The target is CheY from Cyanophyceae.

Target sequence: MANILVVDDSSLYLELARQALVDHGHQVELANNGQEALQSVANKKPDLILLDIVMPEMNGYDVLRSLKKSAENATIPVILCSTKGEDFDKYWGLKQGANAYLTKPYEPTELLLLVQEQLTAARNS

Starting minibinder sequence: HLPYEAVKELYEAYKRLKEAIKRVDRPGEGNQEELKEFLLDRLSKQIEFWRRELEKEKRRAGIN

Here is the predicted structure of the unmutated complex.
């Protein structure tokens, strides 16, 4: 069981991820924009963040950059999520400090596997 | 080849996901109707796939 923050400006992807993660025994917080995401992290540090890249005003890279400025928050595993799934997009996301990359549209089982992998990796580092 | 209980859990999980997506109101986020239909179609296909797998595992396990 982990506390997971899901950040996405799509109500549909928020609900898809929420239901899949809750069914797998996780607690889920939701944010529908980057400012809400940073506020949520400040209120309660999550064990993992699923972070959509393409959002209006403050995109996922802006959020990731802000997280990395804080030593406390820089260690939170981040899975980036985007419709952009080319090798360069994945390379760039990982270079910016994300721990993994999930391409939309994704299967709920892909999300669950990746979340478990990143939670396990965080515990072992 | 997954055991019967694992196949049942997947089937039931996809059904719950589909119901959750069906209940999402359209909050005026542009053309989200097409995304909703797309996601529901994918979930329906997964439900049907796992329903058929569950039927196969029932027969293998002798469950009536």
């Amino acid at each position: 069981m982990a506390n997971i923050l899901v950040v996405d400006d799509s109500s549909l992807y928020l609900e898809l991820a929420r239901q899949a993660l809750v069914d797998h025994g996780h607690q889920v917080e939701l944010a529908n924009n980057g400012q809400e995401a940073l506020q949520s992290v400040a209120n309660k540090k999550p064990d993992l963040i699923l972070l959509d890249i393409v959002m209006p005003e403050m995109n996922g890279y802006d959020v990731l950059r802000s997280l990395k400025k804080s030593a406390e928050n820089a260690t939170i595993p981040v899975i980036l999520c985007s419709t952009k799934g080319e090798d360069f997009d994945k390379y760039w996301g990982l270079k910016q400090g994300a721990n993994a990359y999930l391409t939309k549209p994704y299967e709920p089982t892909e999300l669950l596997l990746l979340v478990q992998e990143q939670l396990t990796a965080a515990r072992n580092s | 080849h997954l055991p019967y209980e694992a196949v049942k859990e997947l089937y039931e999980a996809y059904k719950r996901l589909k119901e959750a997506i069906k209940r999402v109101d359209r909050p005026g986020e542009g053309n989200q109707e097409e995304l909703k239909e797309f996601l529901l179609d994918r979930l329906s296909k997964q439900i049907e796939f796992w329903r058929r797998e569950l039927e196969k595992e029932k027969r293998r396990a002798g469950i009536n």

All structures and binding effects here are computed rather than measured, and they may be mistaken.

What is the binding consequence of the binder replacement L17→K?

Predicted binding is greatly reduced. In the binder's first helix, L17 rests against the target's Q19, A20 and P108, and with lysine there the binder has no reliable placement on the target. The likely cause is the cost of burying a charge against the nonpolar alanine and proline. The starting design remains the incumbent, the best design so far, on which each round builds.

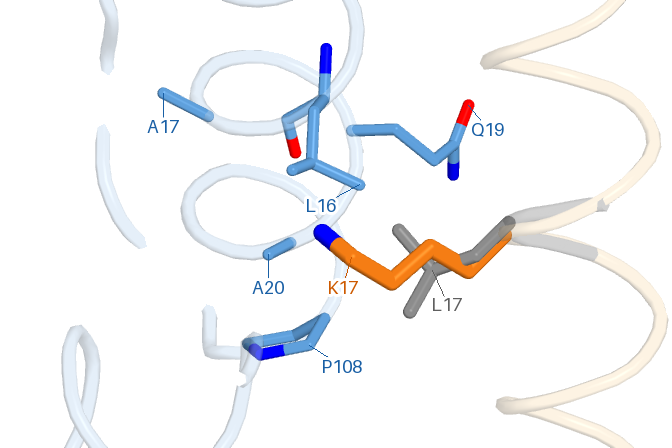
L17→K is laid onto the earlier design's pose, with the old side chain gray, the new one orange, and target residues including L16, Q19, A20 and P108 blue. Only one of the repeated predictions is pictured each time, with dashes for its possible hydrogen bonds; the text follows the consensus of the predictions, so the two can differ.

How does A13→Y alter the way the binder recognises the target?

Modelled recognition worsens sharply, and the incumbent stays. The binder's A13, also in the first helix, only grazes target D23. The tyrosine variant yields no trustworthy complex, which suggests that there is too little room for an aromatic ring between this helix and the target.

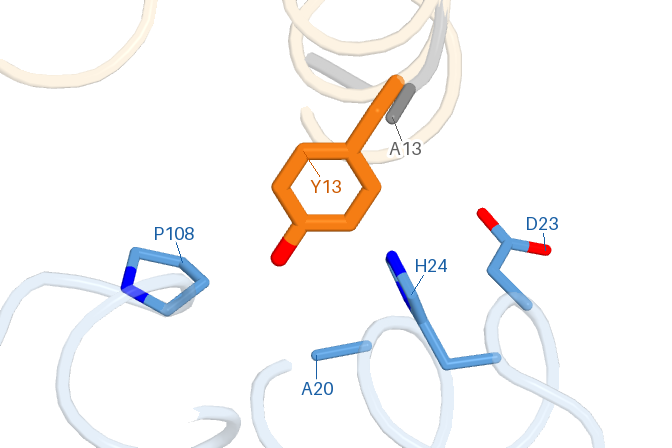
A13→Y is shown with target residues A20, D23, H24 and P108.

Could you tell me whether V24→L loses or gains affinity relative to the incumbent?

It loses a great deal of predicted affinity and is set aside. From the loop between the binder's helices, V24 nestles against target S11, L12 and E15, whereas the leucine variant cannot be placed with confidence. Both side chains are hydrophobic, so the trouble is probably shape: leucine is longer and branches farther from the backbone.

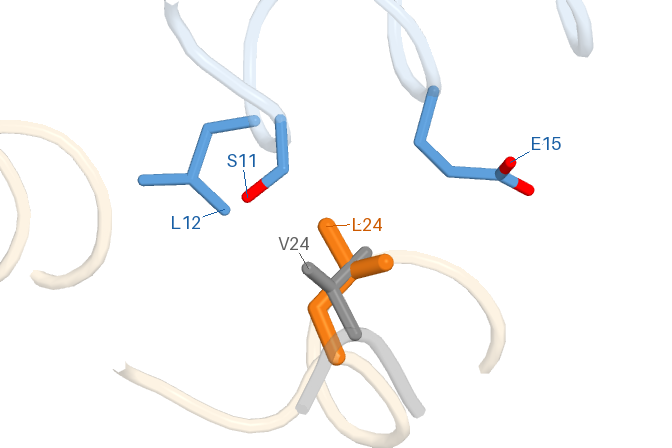
V24→L is shown with target residues S11, L12 and E15.

If the binder carried P27→Y, would its binding get stronger?

No, it is predicted to weaken instead, so proline stays. The binder's P27 lies in the loop and has no lasting contact with the target, while tyrosine reaches target L12. That added contact does not explain the decline. One possibility is that proline's rigid backbone helps hold the loop in a useful shape.

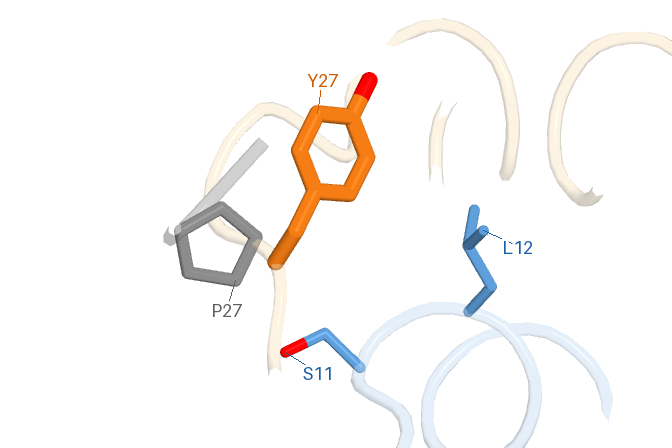
P27→Y is shown with target residues S11 and L12.

Should I21→H be avoided?

Yes, computed binding drops steeply, and the incumbent is unchanged. The binder's I21, in the first helix, lies against target E15 and L16, and with histidine no dependable binding arrangement emerges. A flat, polar ring is probably a poor substitute for a branched hydrocarbon beside the target's leucine.

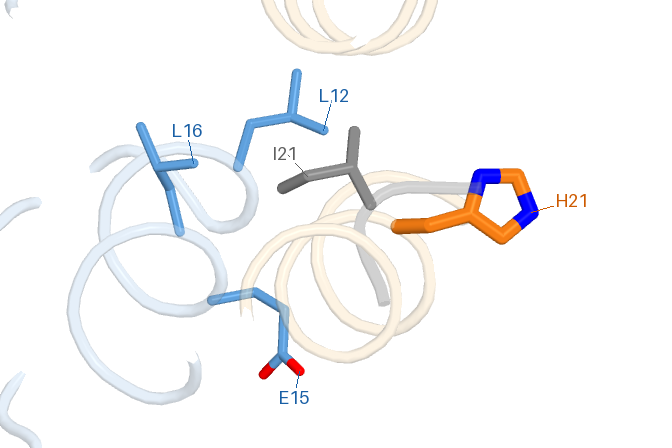
I21→H is laid onto the earlier design's pose beside target residues L12, E15 and L16.

What, in short, does L17→I do to binding?

It enhances predicted binding. Isoleucine meets the same target residues as leucine: Q19, A20 and P108. The gains appear elsewhere, as binder Y14 adds a hydrogen bond to target E107 and a contact with target T109, and binder I21 reaches target L12. Unlike lysine, isoleucine keeps this position nonpolar, and its different branching may let the first helix sit more snugly. The I17 variant becomes the incumbent.

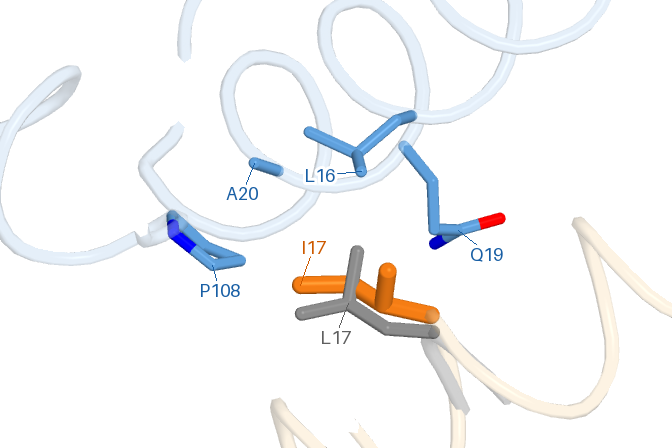
L17→I is shown with target residues L16, Q19, A20 and P108.

How does A13→S affect recognition of the target?

Predicted recognition improves. Where the binder's alanine only brushes target D23, serine settles against it and forms a hydrogen bond. Binder I17 also picks up target L16, although binder I21 loses touch with target E15. Set beside the tyrosine result, this suggests that a hydroxyl suits the aspartate provided it comes on a small side chain. S13 joins I17 in the incumbent.

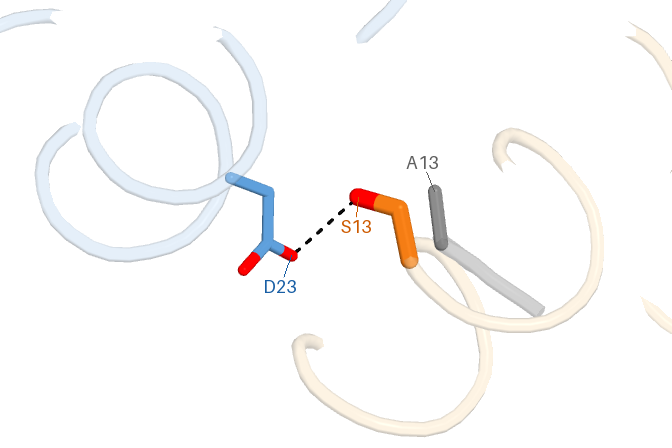
A13→S is shown with target residue D23.

Does the Q46→G variant lose or gain affinity relative to the incumbent?

It gains predicted affinity. Q46, in the binder's second helix, leans on target E107, and glycine gives up that contact. Meanwhile binder W50 comes against target T109, and binder I21 regains target E15. Glycine usually destabilises a helix, so the benefit may come from clearing a side chain that hinders a closer fit. The incumbent now carries L17→I/A13→S/Q46→G.

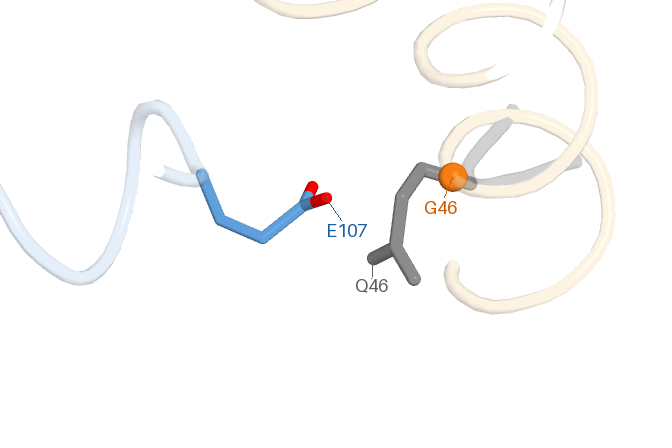
Q46→G is shown with target residue E107.

Would the binder hold the target more strongly with E57→A?

No, binding is expected to stay about the same, and the replacement is not kept. Position 57 lies far along the binder's second helix, where neither glutamate nor alanine makes a persistent contact with the target. Its charge appears to matter little to the interface.

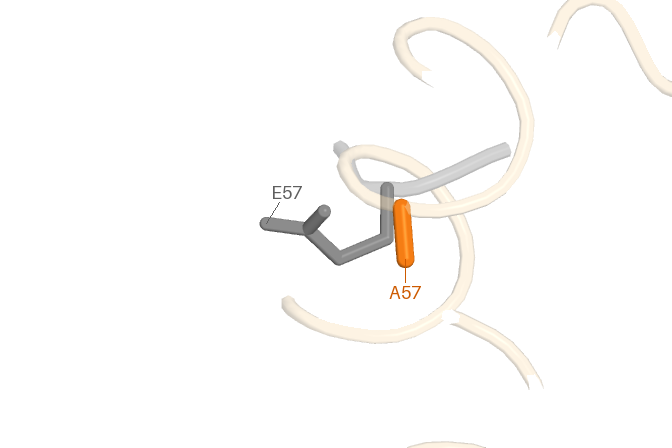
E57→A is shown with no target residue close enough to be drawn.

Is E9→A a replacement to avoid?

Not necessarily; it is predicted to be neutral, and the incumbent stands. E9, in the binder's first helix, only skims target H24, and alanine does the same. So marginal a contact probably leaves little to lose when the side chain is shortened.

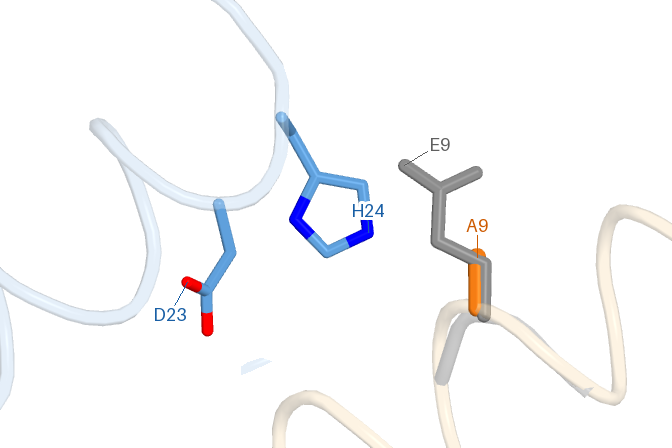
E9→A is shown with target residues D23 and H24.

How would you summarise the effect of E9→D on binding?

Computed binding is essentially unaltered, so the incumbent keeps E9. Aspartate preserves the negative charge on a shorter side chain, and the faint contact with target H24 disappears. This again suggests that the binder does not depend on it.

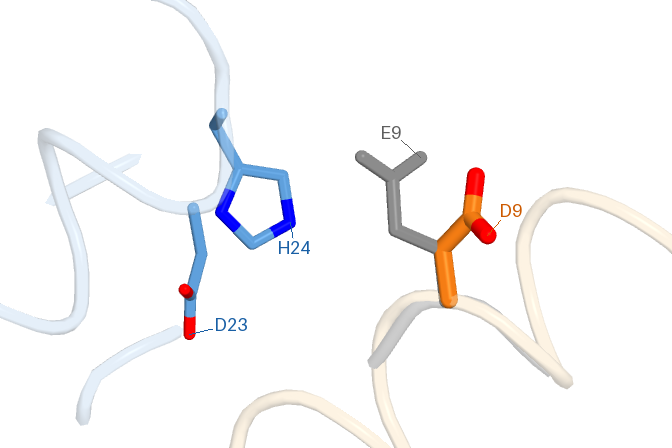
E9→D is shown with target residues D23 and H24.

What does L10→F do to the binder's recognition of the target?

Modelled recognition is about the same, and leucine is retained. From the first helix, binder L10 touches target T109, while the larger phenylalanine also reaches target H24 and L112. There appears to be room for a ring here, but the contacts do not explain why the wider footprint brings no benefit.

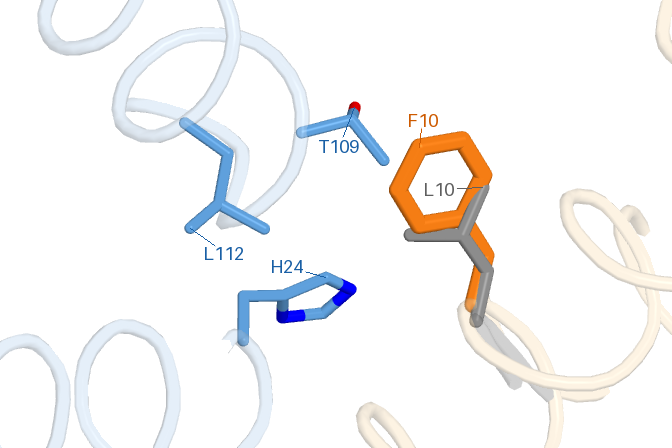
L10→F is shown with target residues H24, T109 and L112.

Could you say whether R26→N loses or gains affinity against the incumbent?

Neither a gain nor a loss is predicted, and the incumbent holds. The binder's loop residue R26 lies against target S11 and hydrogen bonds to it, whereas the shorter asparagine keeps no regular contact. That bond may be worth little because water can satisfy the same polar groups.

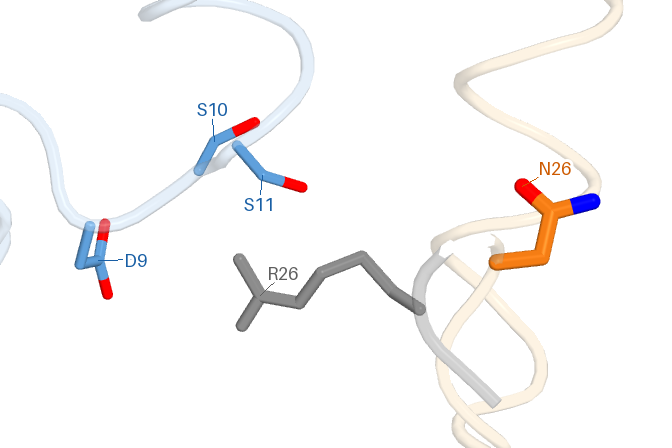
R26→N is shown with target residues D9, S10 and S11.

If the binder carried E9→S, would it bind more tightly?

No, predicted binding stays about level, and serine is not carried forward. It turns the binder's glancing contact with target H24 into a hydrogen bond, yet fares like alanine and aspartate in the earlier rounds. Position 9 seems too peripheral for that bond to matter.

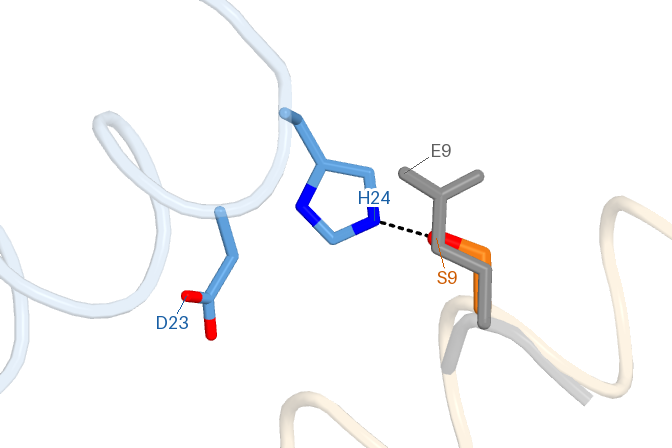
E9→S is shown with target residues D23 and H24.

Should a designer steer clear of R16→M?

Not necessarily; its computed effect is neutral, which leaves the incumbent in place. R16, in the binder's first helix, contacts target Q19 and D23 and forms a salt bridge with the aspartate. Methionine keeps only the Q19 contact. The salt bridge may barely repay the cost of drawing its charges out of water, and target D23 still has binder S13 as a partner.

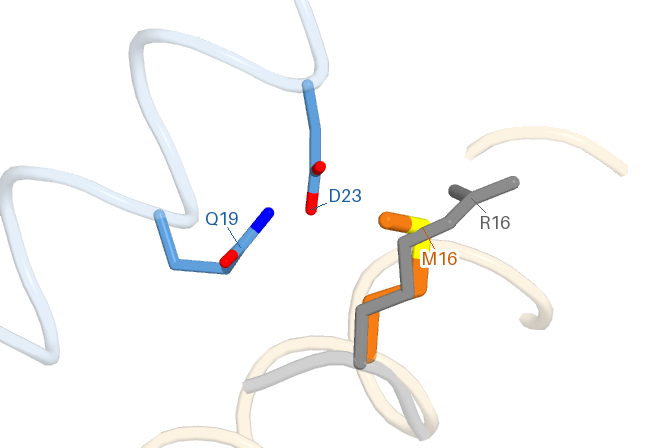
R16→M is shown with target residues Q19 and D23.

What is the consequence of R26→W for binding?

Predicted binding is much the same, and the incumbent keeps arginine. Tryptophan loses this loop position's hydrogen bond and contact with target S11, while binder E29 gains a hydrogen bond to that serine's backbone. The new bond might compensate, but the neutral asparagine round suggests there is little loss to make up.

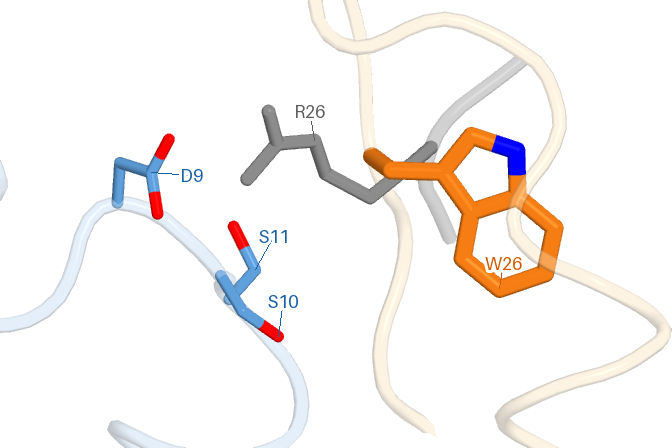
R26→W is shown with target residues D9, S10 and S11.

How does R26→E change the way the target is recognised?

Recognition is effectively unchanged in the prediction, so the replacement is not adopted. Glutamate reverses the charge but, like arginine, hydrogen bonds to target S11, whose hydroxyl can either donate or accept. With positive, negative, uncharged polar and aromatic side chains faring alike, binder position 26 appears broadly tolerant.

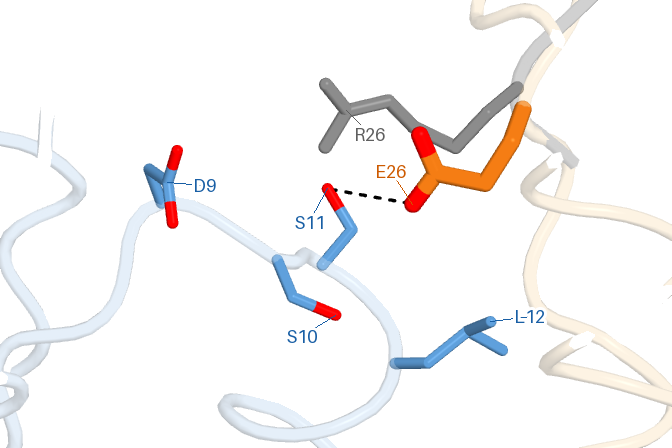
R26→E is shown with target residues D9, S10, S11 and L12.

Relative to the incumbent, does Y14→R lose or gain affinity?

It loses predicted affinity, and tyrosine stays. Y14, in the binder's first helix, hydrogen bonds to target E107 and lies across target P108 and T109. Arginine forms a salt bridge with E107 and still meets P108, but lets go of T109. Binder L10 and W50 also lose target T109, and binder L43 loses target P108. The ring probably organises the packing of both helices over this patch, a role that a charge pair does not fill.

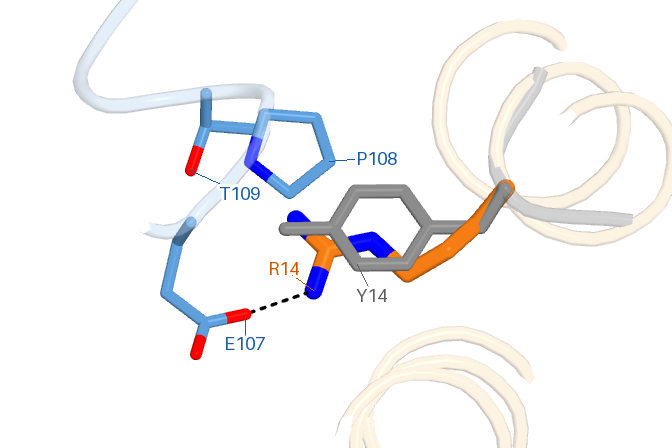
Y14→R is shown with target residues E107, P108 and T109.

Would binding get stronger if the binder carried R42→Q?

No, it is expected to remain about the same, and the incumbent is retained. R42, in the binder's second helix, rests on target P105 and forms a salt bridge with target E107. Glutamine gives up the proline contact and instead sits against E107 with a hydrogen bond. An uncharged polar partner for this glutamate seems to serve about as well as a charged one.

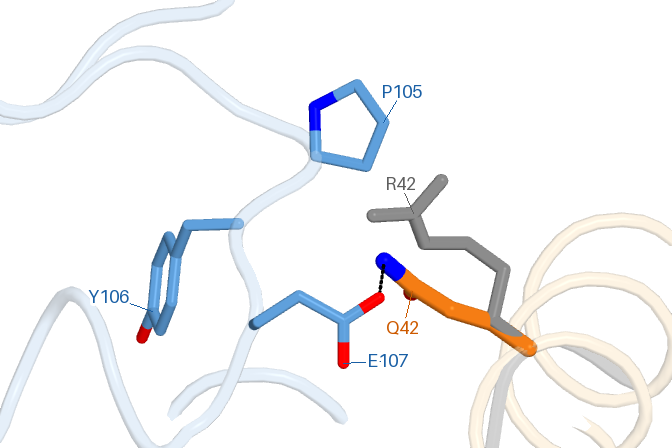
R42→Q is shown with target residues P105, Y106 and E107.

Which design comes out best overall?

It is the incumbent carrying L17→I/A13→S/Q46→G, which is predicted to bind far better than the starting design and has a confidently modelled interface.

Final sequence: HLPYEAVKELYESYKRIKEAIKRVDRPGEGNQEELKEFLLDRLSKGIEFWRRELEKEKRRAGIN

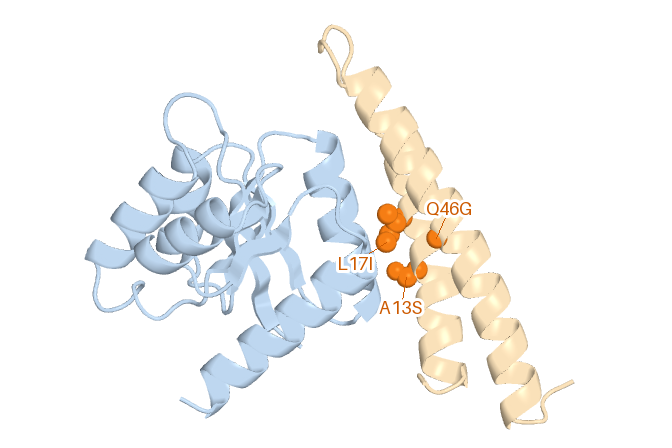
The whole final complex is shown with the target pale blue, the binder pale orange, and the side chains that differ from the start as orange spheres.

What does this target want from a binder?

The predictions favor closely fitted nonpolar side chains along the target helix that bears L12, E15, L16, Q19 and A20. Among the residues tried, that means isoleucine at binder positions 17 and 21 and valine at 24. Next to them, the predictions favor a small hydrogen-bonding serine at binder position 13, facing target D23, and tyrosine at 14, spanning target E107, P108 and T109. Glycine is preferred to glutamine at binder position 46, perhaps because it leaves space, and proline to tyrosine at 27.

The binder's second helix completes the modelled interface: L35, K36 and L39 cover the patch formed by target L12 and Y13, F38 meets target P105, L43 meets target P108, and W50 meets target T109. No round varies these binder residues, so their individual importance is unknown. Binder positions 9, 10, 16, 26, 42 and 57 accept every replacement tried without a clear predicted gain or loss.

The predictions weigh most heavily against lysine at binder position 17, histidine at 21, and the added bulk of tyrosine at 13 or leucine at 24. They also disfavor trading the ring at 14 for arginine. Overall, they favor getting size and shape to match at the centre of the interface over adding contacts or charge pairs around its edge.